Interviewer: What surface does this antibody Fv cover on its target, the dynein light chain roadblock?

The target sequence is: MAEVEETLKRIQSQKGVQGIIVVNSEGIPIKSTVDNSTTVQYAGLMHSFIMKARSTVRDIDPQNDLTFLRIRSKKNEIMIAPDKDYFLIVIQNPTE

The starting antibody is: VH: QVQLVQSGAEVKKPGASVKVSCKASGYTFADHKMNWVRQAPGQGLEWMGWIYPGLGNTDYAQKVQGRVTMTADTSTSTAYMDLRSLRSDDTAVYYCARAEMLTVLQVMDVWGQGTTVTVSS VL: DIVMTQTPLSLSVTPGQPASISCKSSQSLTLSNGYTFLYWYLQKPGQPPQLLIYEGSKRFSGVPDRFSGSGSGTDFTLKISRVEAEDVGIYYCMQTLSKPYTFGQGTKVEIK

In silico complex, binder last:
Amino acid sequence: MAEVEETLKRIQSQKGVQGIIVVNSEGIPIKSTVDNSTTVQYAGLMHSFIMKARSTVRDIDPQNDLTFLRIRSKKNEIMIAPDKDYFLIVIQNPTE
Amino acid sequence: QVQLVQSGAEVKKPGASVKVSCKASGYTFADHKMNWVRQAPGQGLEWMGWIYPGLGNTDYAQKVQGRVTMTADTSTSTAYMDLRSLRSDDTAVYYCARAEMLTVLQVMDVWGQGTTVTVSS
Amino acid sequence: DIVMTQTPLSLSVTPGQPASISCKSSQSLTLSNGYTFLYWYLQKPGQPPQLLIYEGSKRFSGVPDRFSGSGSGTDFTLKISRVEAEDVGIYYCMQTLSKPYTFGQGTKVEIK
């Protein structure tokens, strides 16, 4: 928990961050800087998405592993990164 | 010791606005959502919205959308709630309440002492 | 809006006896993964609300173990195993699953 808090502090100091959501390996949200309905929606959808992305990377090359996933849309960019026992979901401006 | 200290009582006429302050101490102000909750005389509790000072983002209850602005000054560790176009049914005690960051989602663990706002002609 | 309905609205208890308060929500507050967005607060006379129970059943730090929360989905219960004089006040359940965050009507607990 203290490690998660330090990670949140570091990321939220970066420019263009709109929101941060931390989920555990089960896809359960444990921290969020946004509202609960957005948190629940993102946690469920992004957990499913990163699991598929992880399996795809490993199916292509069993010696490889996903380090992050970036989804850019008209309104924002979503970065999803595994970090030990949890996933970080960062919602940010589309230009970086 | 975590503390939230609010500004003093206000008496306003209908149509005016009020700005209530909430000064935080004993914790990292920018890292915790600040909620505003009001309680009309003899009534229950009504959530108005929150601000996350670290990013400046807010979320408002639909009932007060358009009349409320929540702001935060991280240099003074102070949150503000500005309610405009006051009506007599805005008469209430207004509380600020910090969200605990260590628990899952939006736990209001520390509350200010309350600010009484009276709207009468 | 999620409607939170408390019963009873008033409760008069002999000191040392148990008390039980029900809270029902108009929609489930428990996610499929088990997370529950239900909280209990006590507002003692002349004071702001204070947190007792979070996530339906977890006692907040410093809350005596005579307070317990239970339930899931739409039905939740707060129990006080032995009511003491300091427990007098109005108890509220609250949900934070969706905005606006809503409270029950409150249950006034007093000593007879």

Designer: It covers a stretch of strand and loop from P29 to D35, the helix that follows from N36, and a neighboring patch around Q12 and V17. Numbering is sequential along each chain, with no antibody scheme. Every structure here is predicted, and every effect on binding is computed from those models rather than measured.

Interviewer: The starting design is the current lead. What happens with heavy-chain D31K in CDR-H1 and light-chain Y35D in CDR-L1?

Designer: The pair is predicted to weaken binding. The original aspartate grazes target K9 and Q12, and the tyrosine rests on target P29. The mutant cannot be placed reliably, so repulsion from K9 and the loss of ring packing are only possible explanations.

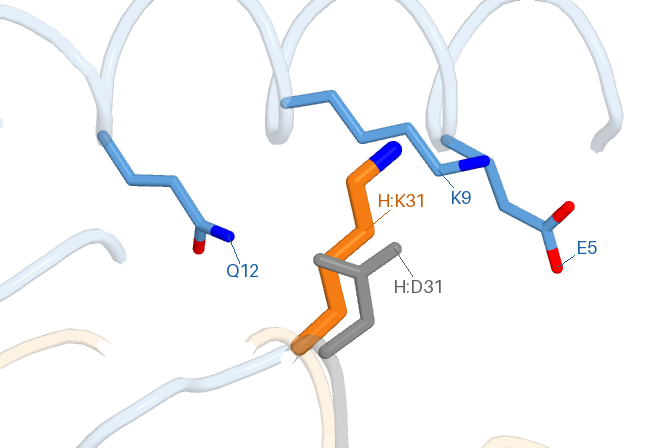
Heavy-chain D31K overlaid on the earlier pose near target E5, K9 and Q12, with the old side chain gray, the new one orange and target residues blue. These views use one predicted model apiece and draw its polar contacts as dashes; a bond that most other predictions lack is treated as absent in the text.

Interviewer: What about heavy-chain L102F in CDR-H3 with light-chain F37Y in CDR-L1?

Designer: Computed binding goes down. The leucine has no lasting contact, while the original phenylalanine lies against target N36 and V40. An added hydroxyl may fit poorly against that helix, but without a dependable pose either change could be responsible.

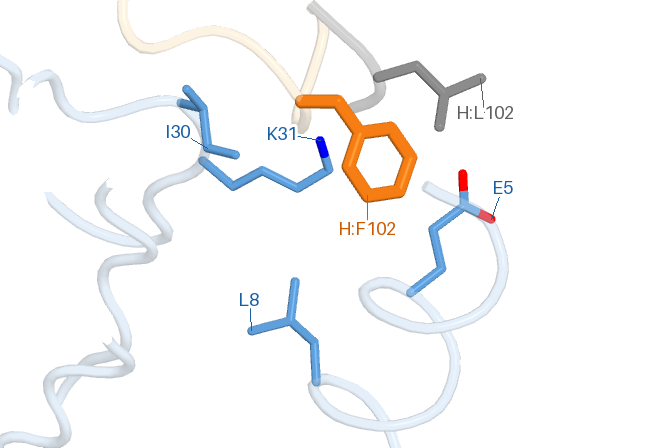
Heavy-chain L102F with target E5, L8, I30 and K31.

Interviewer: And heavy-chain V104I in CDR-H3 with light-chain T96M in CDR-L3?

Designer: They are predicted to be tolerated, with no clear gain, so neither is kept. The longer isoleucine reaches target I28 as well as P29. Methionine retains a backbone hydrogen bond to target N36 but loses the one from threonine's hydroxyl, so gains and losses may cancel.

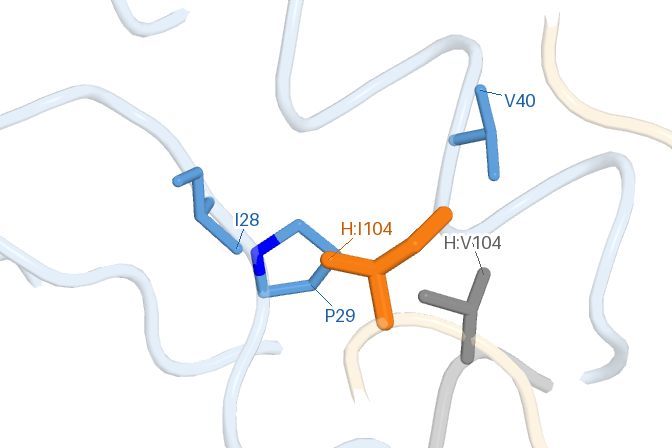
Heavy-chain V104I near target I28, P29 and V40, with the old binder overlaid on the new pose.

Interviewer: How do heavy-chain K33N, in CDR-H1, and L102V fare?

Designer: This mutant comes out behind in the prediction. The lysine lies along target T33 and V34 and hydrogen bonds to the V34 backbone, whereas the leucine has no regular partner. Asparagine may be too short to take over, though the mutant's placement is uncertain.

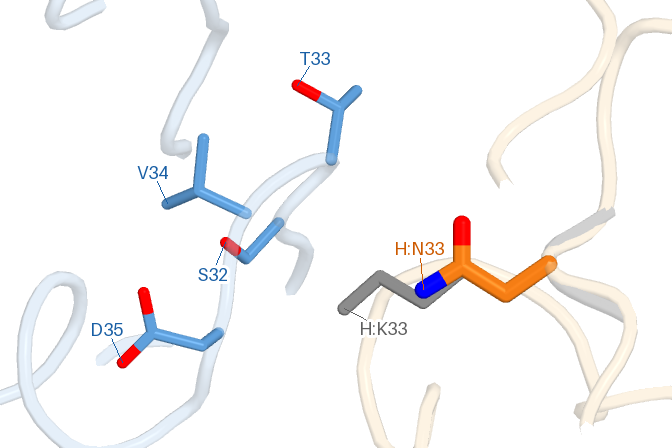
Heavy-chain K33N overlaid on the earlier pose beside target S32, T33, V34 and D35.

Interviewer: What do heavy-chain T28D in CDR-H1 and D59H in CDR-H2 do?

Designer: Computed binding stays about level, and the current lead stands. The new aspartate turns a glancing contact with target K9 into a salt bridge, and histidine removes a negative charge beside target D35. Perhaps offsetting this, light-chain L31 leaves target V40 and light-chain T96 loses its backbone bond to target N36.

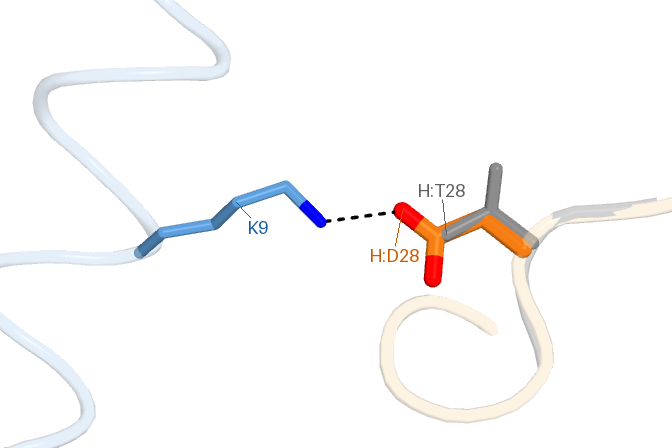
Heavy-chain T28D near target K9, with the old binder overlaid on the new pose.

Interviewer: What about heavy-chain K33H together with T103D in CDR-H3?

Designer: They are predicted to strengthen binding greatly, and this mutant becomes the current lead. Histidine keeps lysine's packing and hydrogen bonds to the backbone of target T33 as well as V34. Its ring can both donate and accept, which plausibly suits exposed loop backbone. The other change merely trades a faint touch on target I30 for one on P29, but its share cannot be separated. Heavy-chain Q106 and light-chain Y39 also gain hydrogen bonds to target N36.

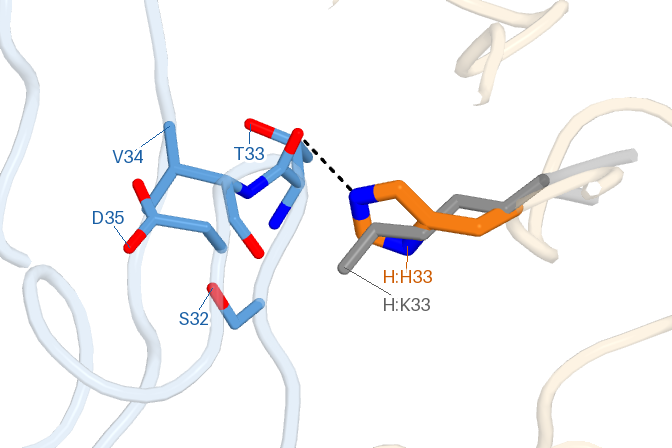
Heavy-chain K33H with target S32, T33, V34 and D35.

Interviewer: On that background, what follows from heavy-chain Y52H and L55G in CDR-H2?

Designer: Computed binding drops sharply. The tyrosine hydrogen bonds to target Q12 and leans on T33, while the leucine covers Q12, V17 and T33. Shrinking both may leave that patch unsupported, although no trustworthy pose emerges to show it.

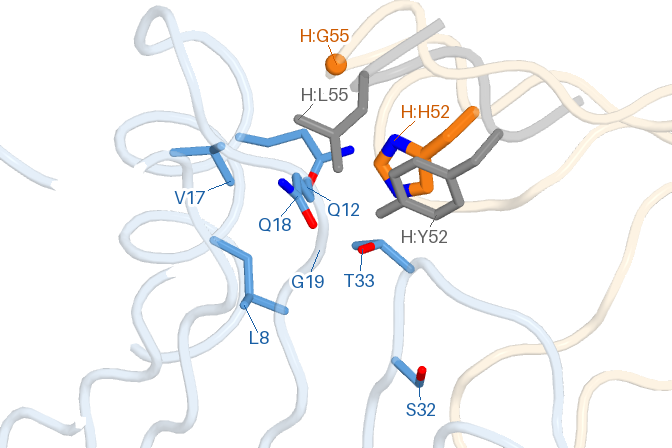
Heavy-chain Y52H and L55G with target L8, Q12, V17 and T33.

Interviewer: And heavy-chain L105W in CDR-H3 with light-chain Y101D in CDR-L3?

Designer: They are predicted to destabilize the complex. Leucine fits against target N36, which tryptophan only skims, suggesting that extra bulk is awkward here. The aspartate also loses tyrosine's faint contacts with target D35 and N36.

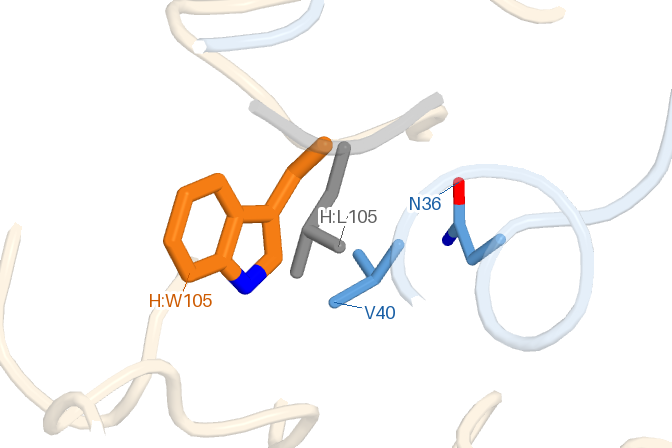
Heavy-chain L105W with target N36 and V40.

Interviewer: How does heavy-chain H33Q do alongside W50R in CDR-H2?

Designer: The combination is predicted to be severely damaging. It removes the histidine bonded to the target loop and the tryptophan lying over target V34 and D35. Flexible side chains may substitute poorly for these flat rings, but the new pose is too uncertain to tell.

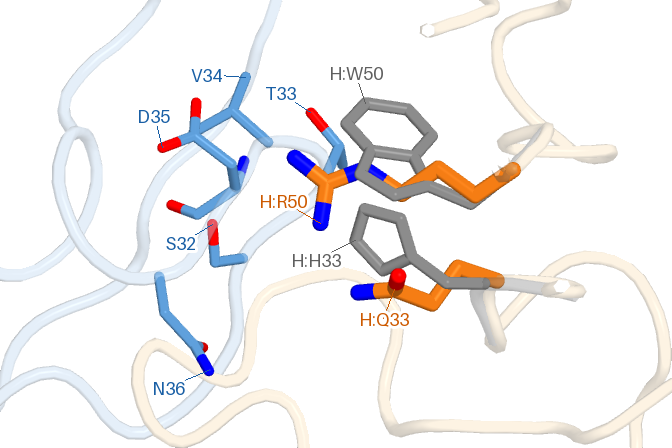
Heavy-chain H33Q and W50R overlaid on the earlier pose beside target S32 through N36.

Interviewer: What about heavy-chain D31W with H33N?

Designer: This mutant falls far behind in the prediction. Tryptophan replaces a like-charge approach to target E5 with packing, and its backbone bonds to target K31. Asparagine, however, hardly reaches target T33 and V34, so losing histidine's hydrogen bonds probably outweighs those additions.

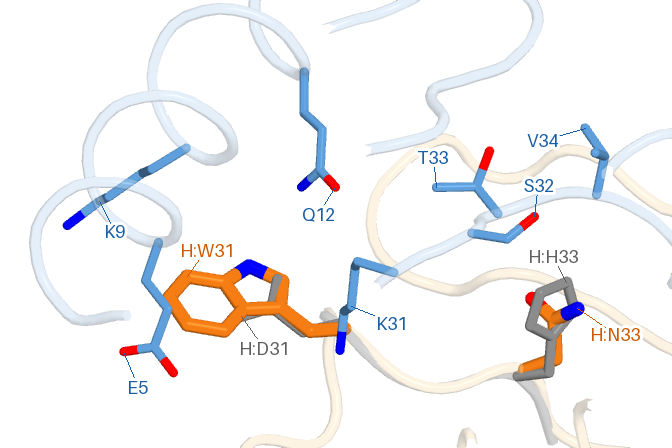
Heavy-chain D31W and H33N with target E5, K31, T33 and V34.

Interviewer: Suppose heavy-chain Y52H is paired with light-chain N33Y in CDR-L1?

Designer: Predicted binding weakens greatly. The new histidine still meets target T33 but lacks tyrosine's hydrogen bond to Q12, and heavy-chain H33 loses its bond to target V34. The light-chain change gives up only a marginal contact with target V40, so I suspect the shorter heavy-chain ring matters more.

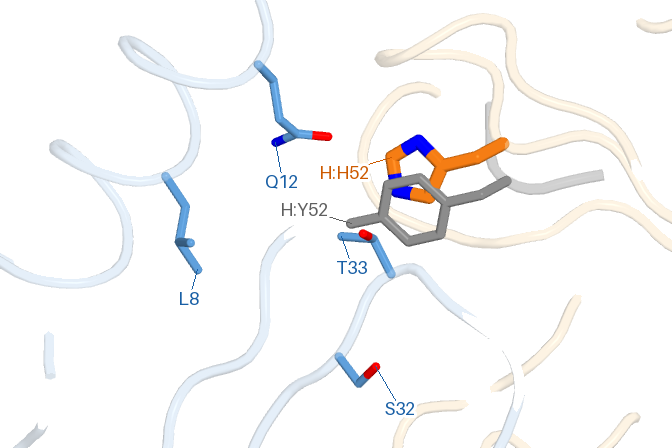
Heavy-chain Y52H with target L8, Q12, S32 and T33.

Interviewer: And heavy-chain D31W with L105Y?

Designer: They are predicted to destabilize the complex substantially. Tryptophan settles against target E5 and K9, while tyrosine loses most of leucine's contact with target N36. The antibody shifts, and heavy-chain H33 lets go of target V34. The larger rings may be pulling the interface out of alignment.

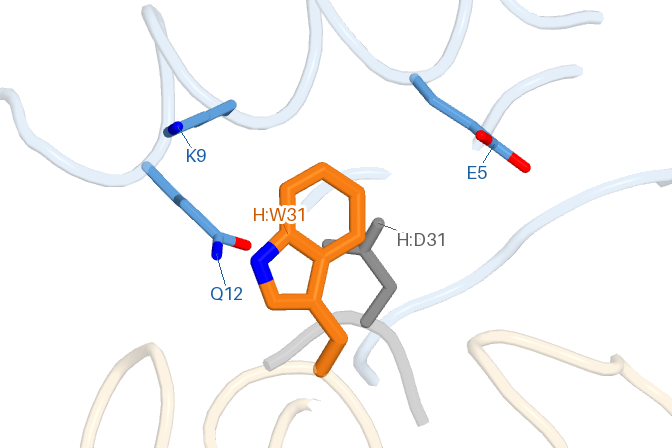
Heavy-chain D31W with target E5, K9 and Q12.

Interviewer: What happens with heavy-chain H33Y and, in CDR-H3, Q106M?

Designer: Computed binding goes down steeply. Glutamine's side chain hydrogen bonds to the backbone of target S32, which methionine cannot reproduce, and tyrosine may be too large for histidine's place at target T33 and V34. Both ideas are tentative because the mutant has no reliable pose.

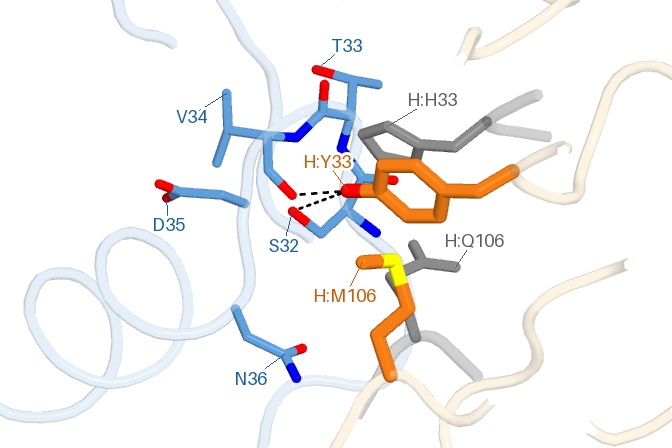
Heavy-chain H33Y and Q106M with target S32 through N36.

Interviewer: How about heavy-chain M101I in CDR-H3 and light-chain L97F in CDR-L3?

Designer: They come out behind in the prediction. Methionine runs along target I30, K31 and S32, whereas branched isoleucine meets P29 and I30. Phenylalanine loses the hydrogen bond from leucine's backbone to target S37. Poorer coverage of the strand or that missing bond could explain it.

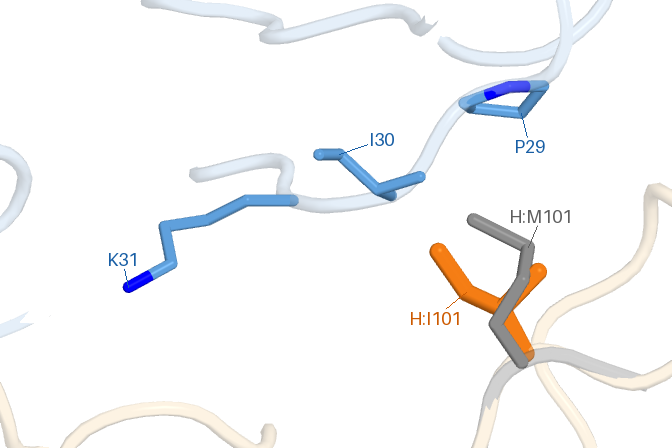
Heavy-chain M101I near target P29, I30 and K31, with the old binder overlaid on the new pose.

Interviewer: What do heavy-chain L55N and V104G do?

Designer: They are predicted to be advantageous, and both enter the current lead. Asparagine exchanges leucine's packing for a hydrogen bond to target Q12, and glycine only brushes target P29, where valine rested. Despite some losses elsewhere, heavy-chain Q106 gains hydrogen bonds to target V34 and T39, and heavy-chain D31 forms a salt bridge with target K31. Glycine may let CDR-H3 settle differently, though neither change is isolated.

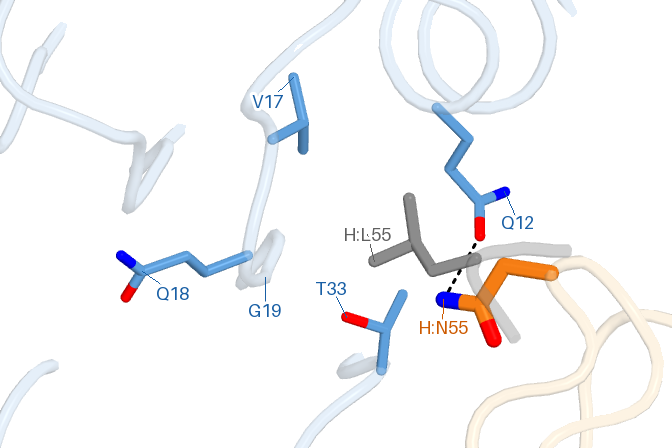
Heavy-chain L55N with target Q12, V17, Q18, G19 and T33.

Interviewer: From there, what about heavy-chain N55K with light-chain T96D?

Designer: Computed binding goes up, making this the current lead. Lysine gives up asparagine's bond to target Q12 but stretches across Q12 and V17 and bonds to the V17 backbone, apparently combining a nonpolar stem with a polar tip. Aspartate keeps a hydrogen bond to target N36 and adds packing there. Nearby, heavy-chain W50 and N57 regain contacts with target V34 and T33, respectively. Either change may contribute.

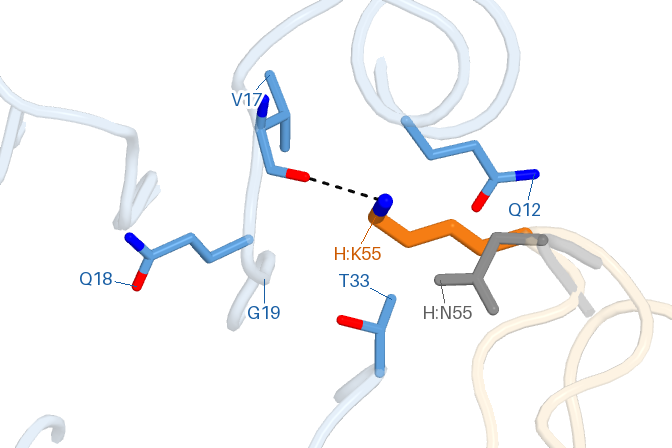
Heavy-chain N55K with target Q12, V17, Q18, G19 and T33.

Interviewer: And heavy-chain M101K with light-chain L97Y?

Designer: The pair is predicted to weaken binding. Methionine's packing across target P29, I30 and K31 gives way to a positive charge near K31, and heavy-chain Q106 loses bonds to target V34 and N36. Tyrosine preserves the backbone bond to target S37, making lysine the likelier cause.

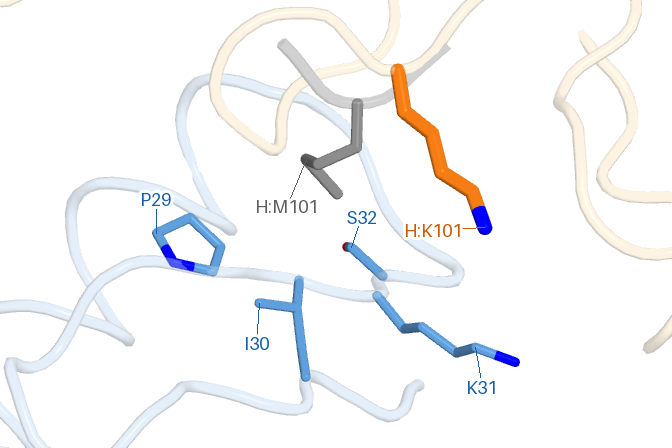
Heavy-chain M101K with target P29, I30, K31 and S32.

Interviewer: How do light-chain D96Y and Y101N fare?

Designer: This mutant comes out behind in the prediction. The new tyrosine still lies against target N36 but bonds to it through backbone instead of side chain, and asparagine loses a slight contact with target D35. Heavy-chain Q106 also loses bonds to target N36 and T39, suggesting a disturbed polar network.

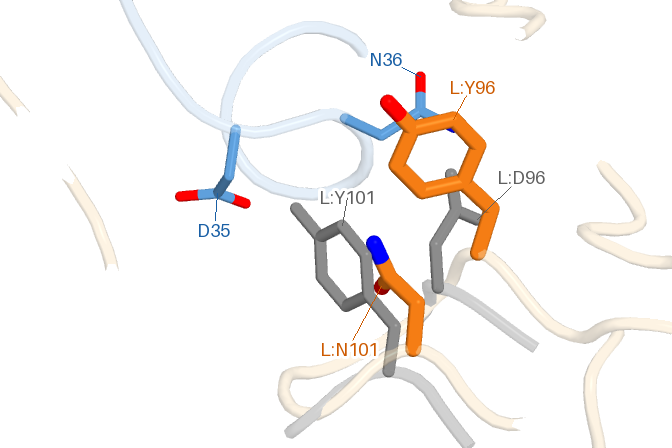
Light-chain D96Y and Y101N with target D35 and N36.

Interviewer: Which design ranks highest overall?

Designer: The one carrying heavy-chain K33H, L55K, T103D and V104G with light-chain T96D. It comes out far ahead of the start in the prediction, with a confidently modelled interface.

Its sequence is: VH: QVQLVQSGAEVKKPGASVKVSCKASGYTFADHHMNWVRQAPGQGLEWMGWIYPGKGNTDYAQKVQGRVTMTADTSTSTAYMDLRSLRSDDTAVYYCARAEMLDGLQVMDVWGQGTTVTVSS VL: DIVMTQTPLSLSVTPGQPASISCKSSQSLTLSNGYTFLYWYLQKPGQPPQLLIYEGSKRFSGVPDRFSGSGSGTDFTLKISRVEAEDVGIYYCMQDLSKPYTFGQGTKVEIK

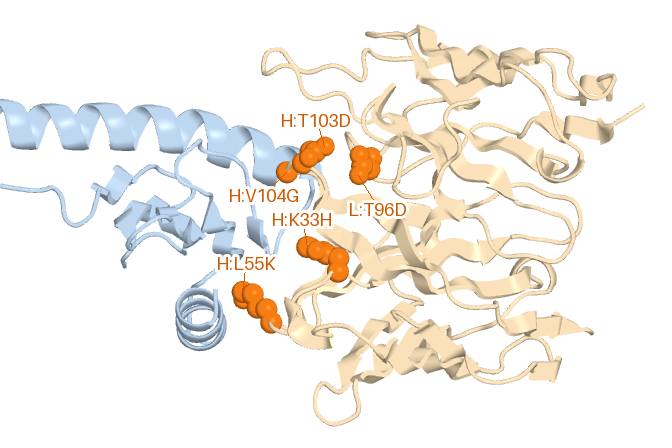
The final complex, with the target pale blue, the binder pale orange and side chains that differ from the start as orange spheres.

Interviewer: So what does this target want from a binder?

Designer: The changes come in pairs, so preferences at single positions are inferences. The predictions favor rings and hydrogen bonds along the target's T33 to D35 loop: heavy-chain H33 and N57 bond to its backbone while W50 and Y52 supply packing. At target Q12 and V17, they favor a long side chain with a donor tip, as in heavy-chain K55. Along target P29 to K31, they favor flexible, uncharged heavy-chain M101, with little bulk at position 104.

Around target N36, they favor polar partners, namely heavy-chain Q106 and light-chain Y39 and D96, flanked by nonpolar heavy-chain L105 and light-chain F37. They argue against replacing heavy-chain H33 or shortening Y52, against positive charge beside target K31, and against large rings at heavy-chain 31 and 105 or light-chain 96, even when a ring adds contacts of its own.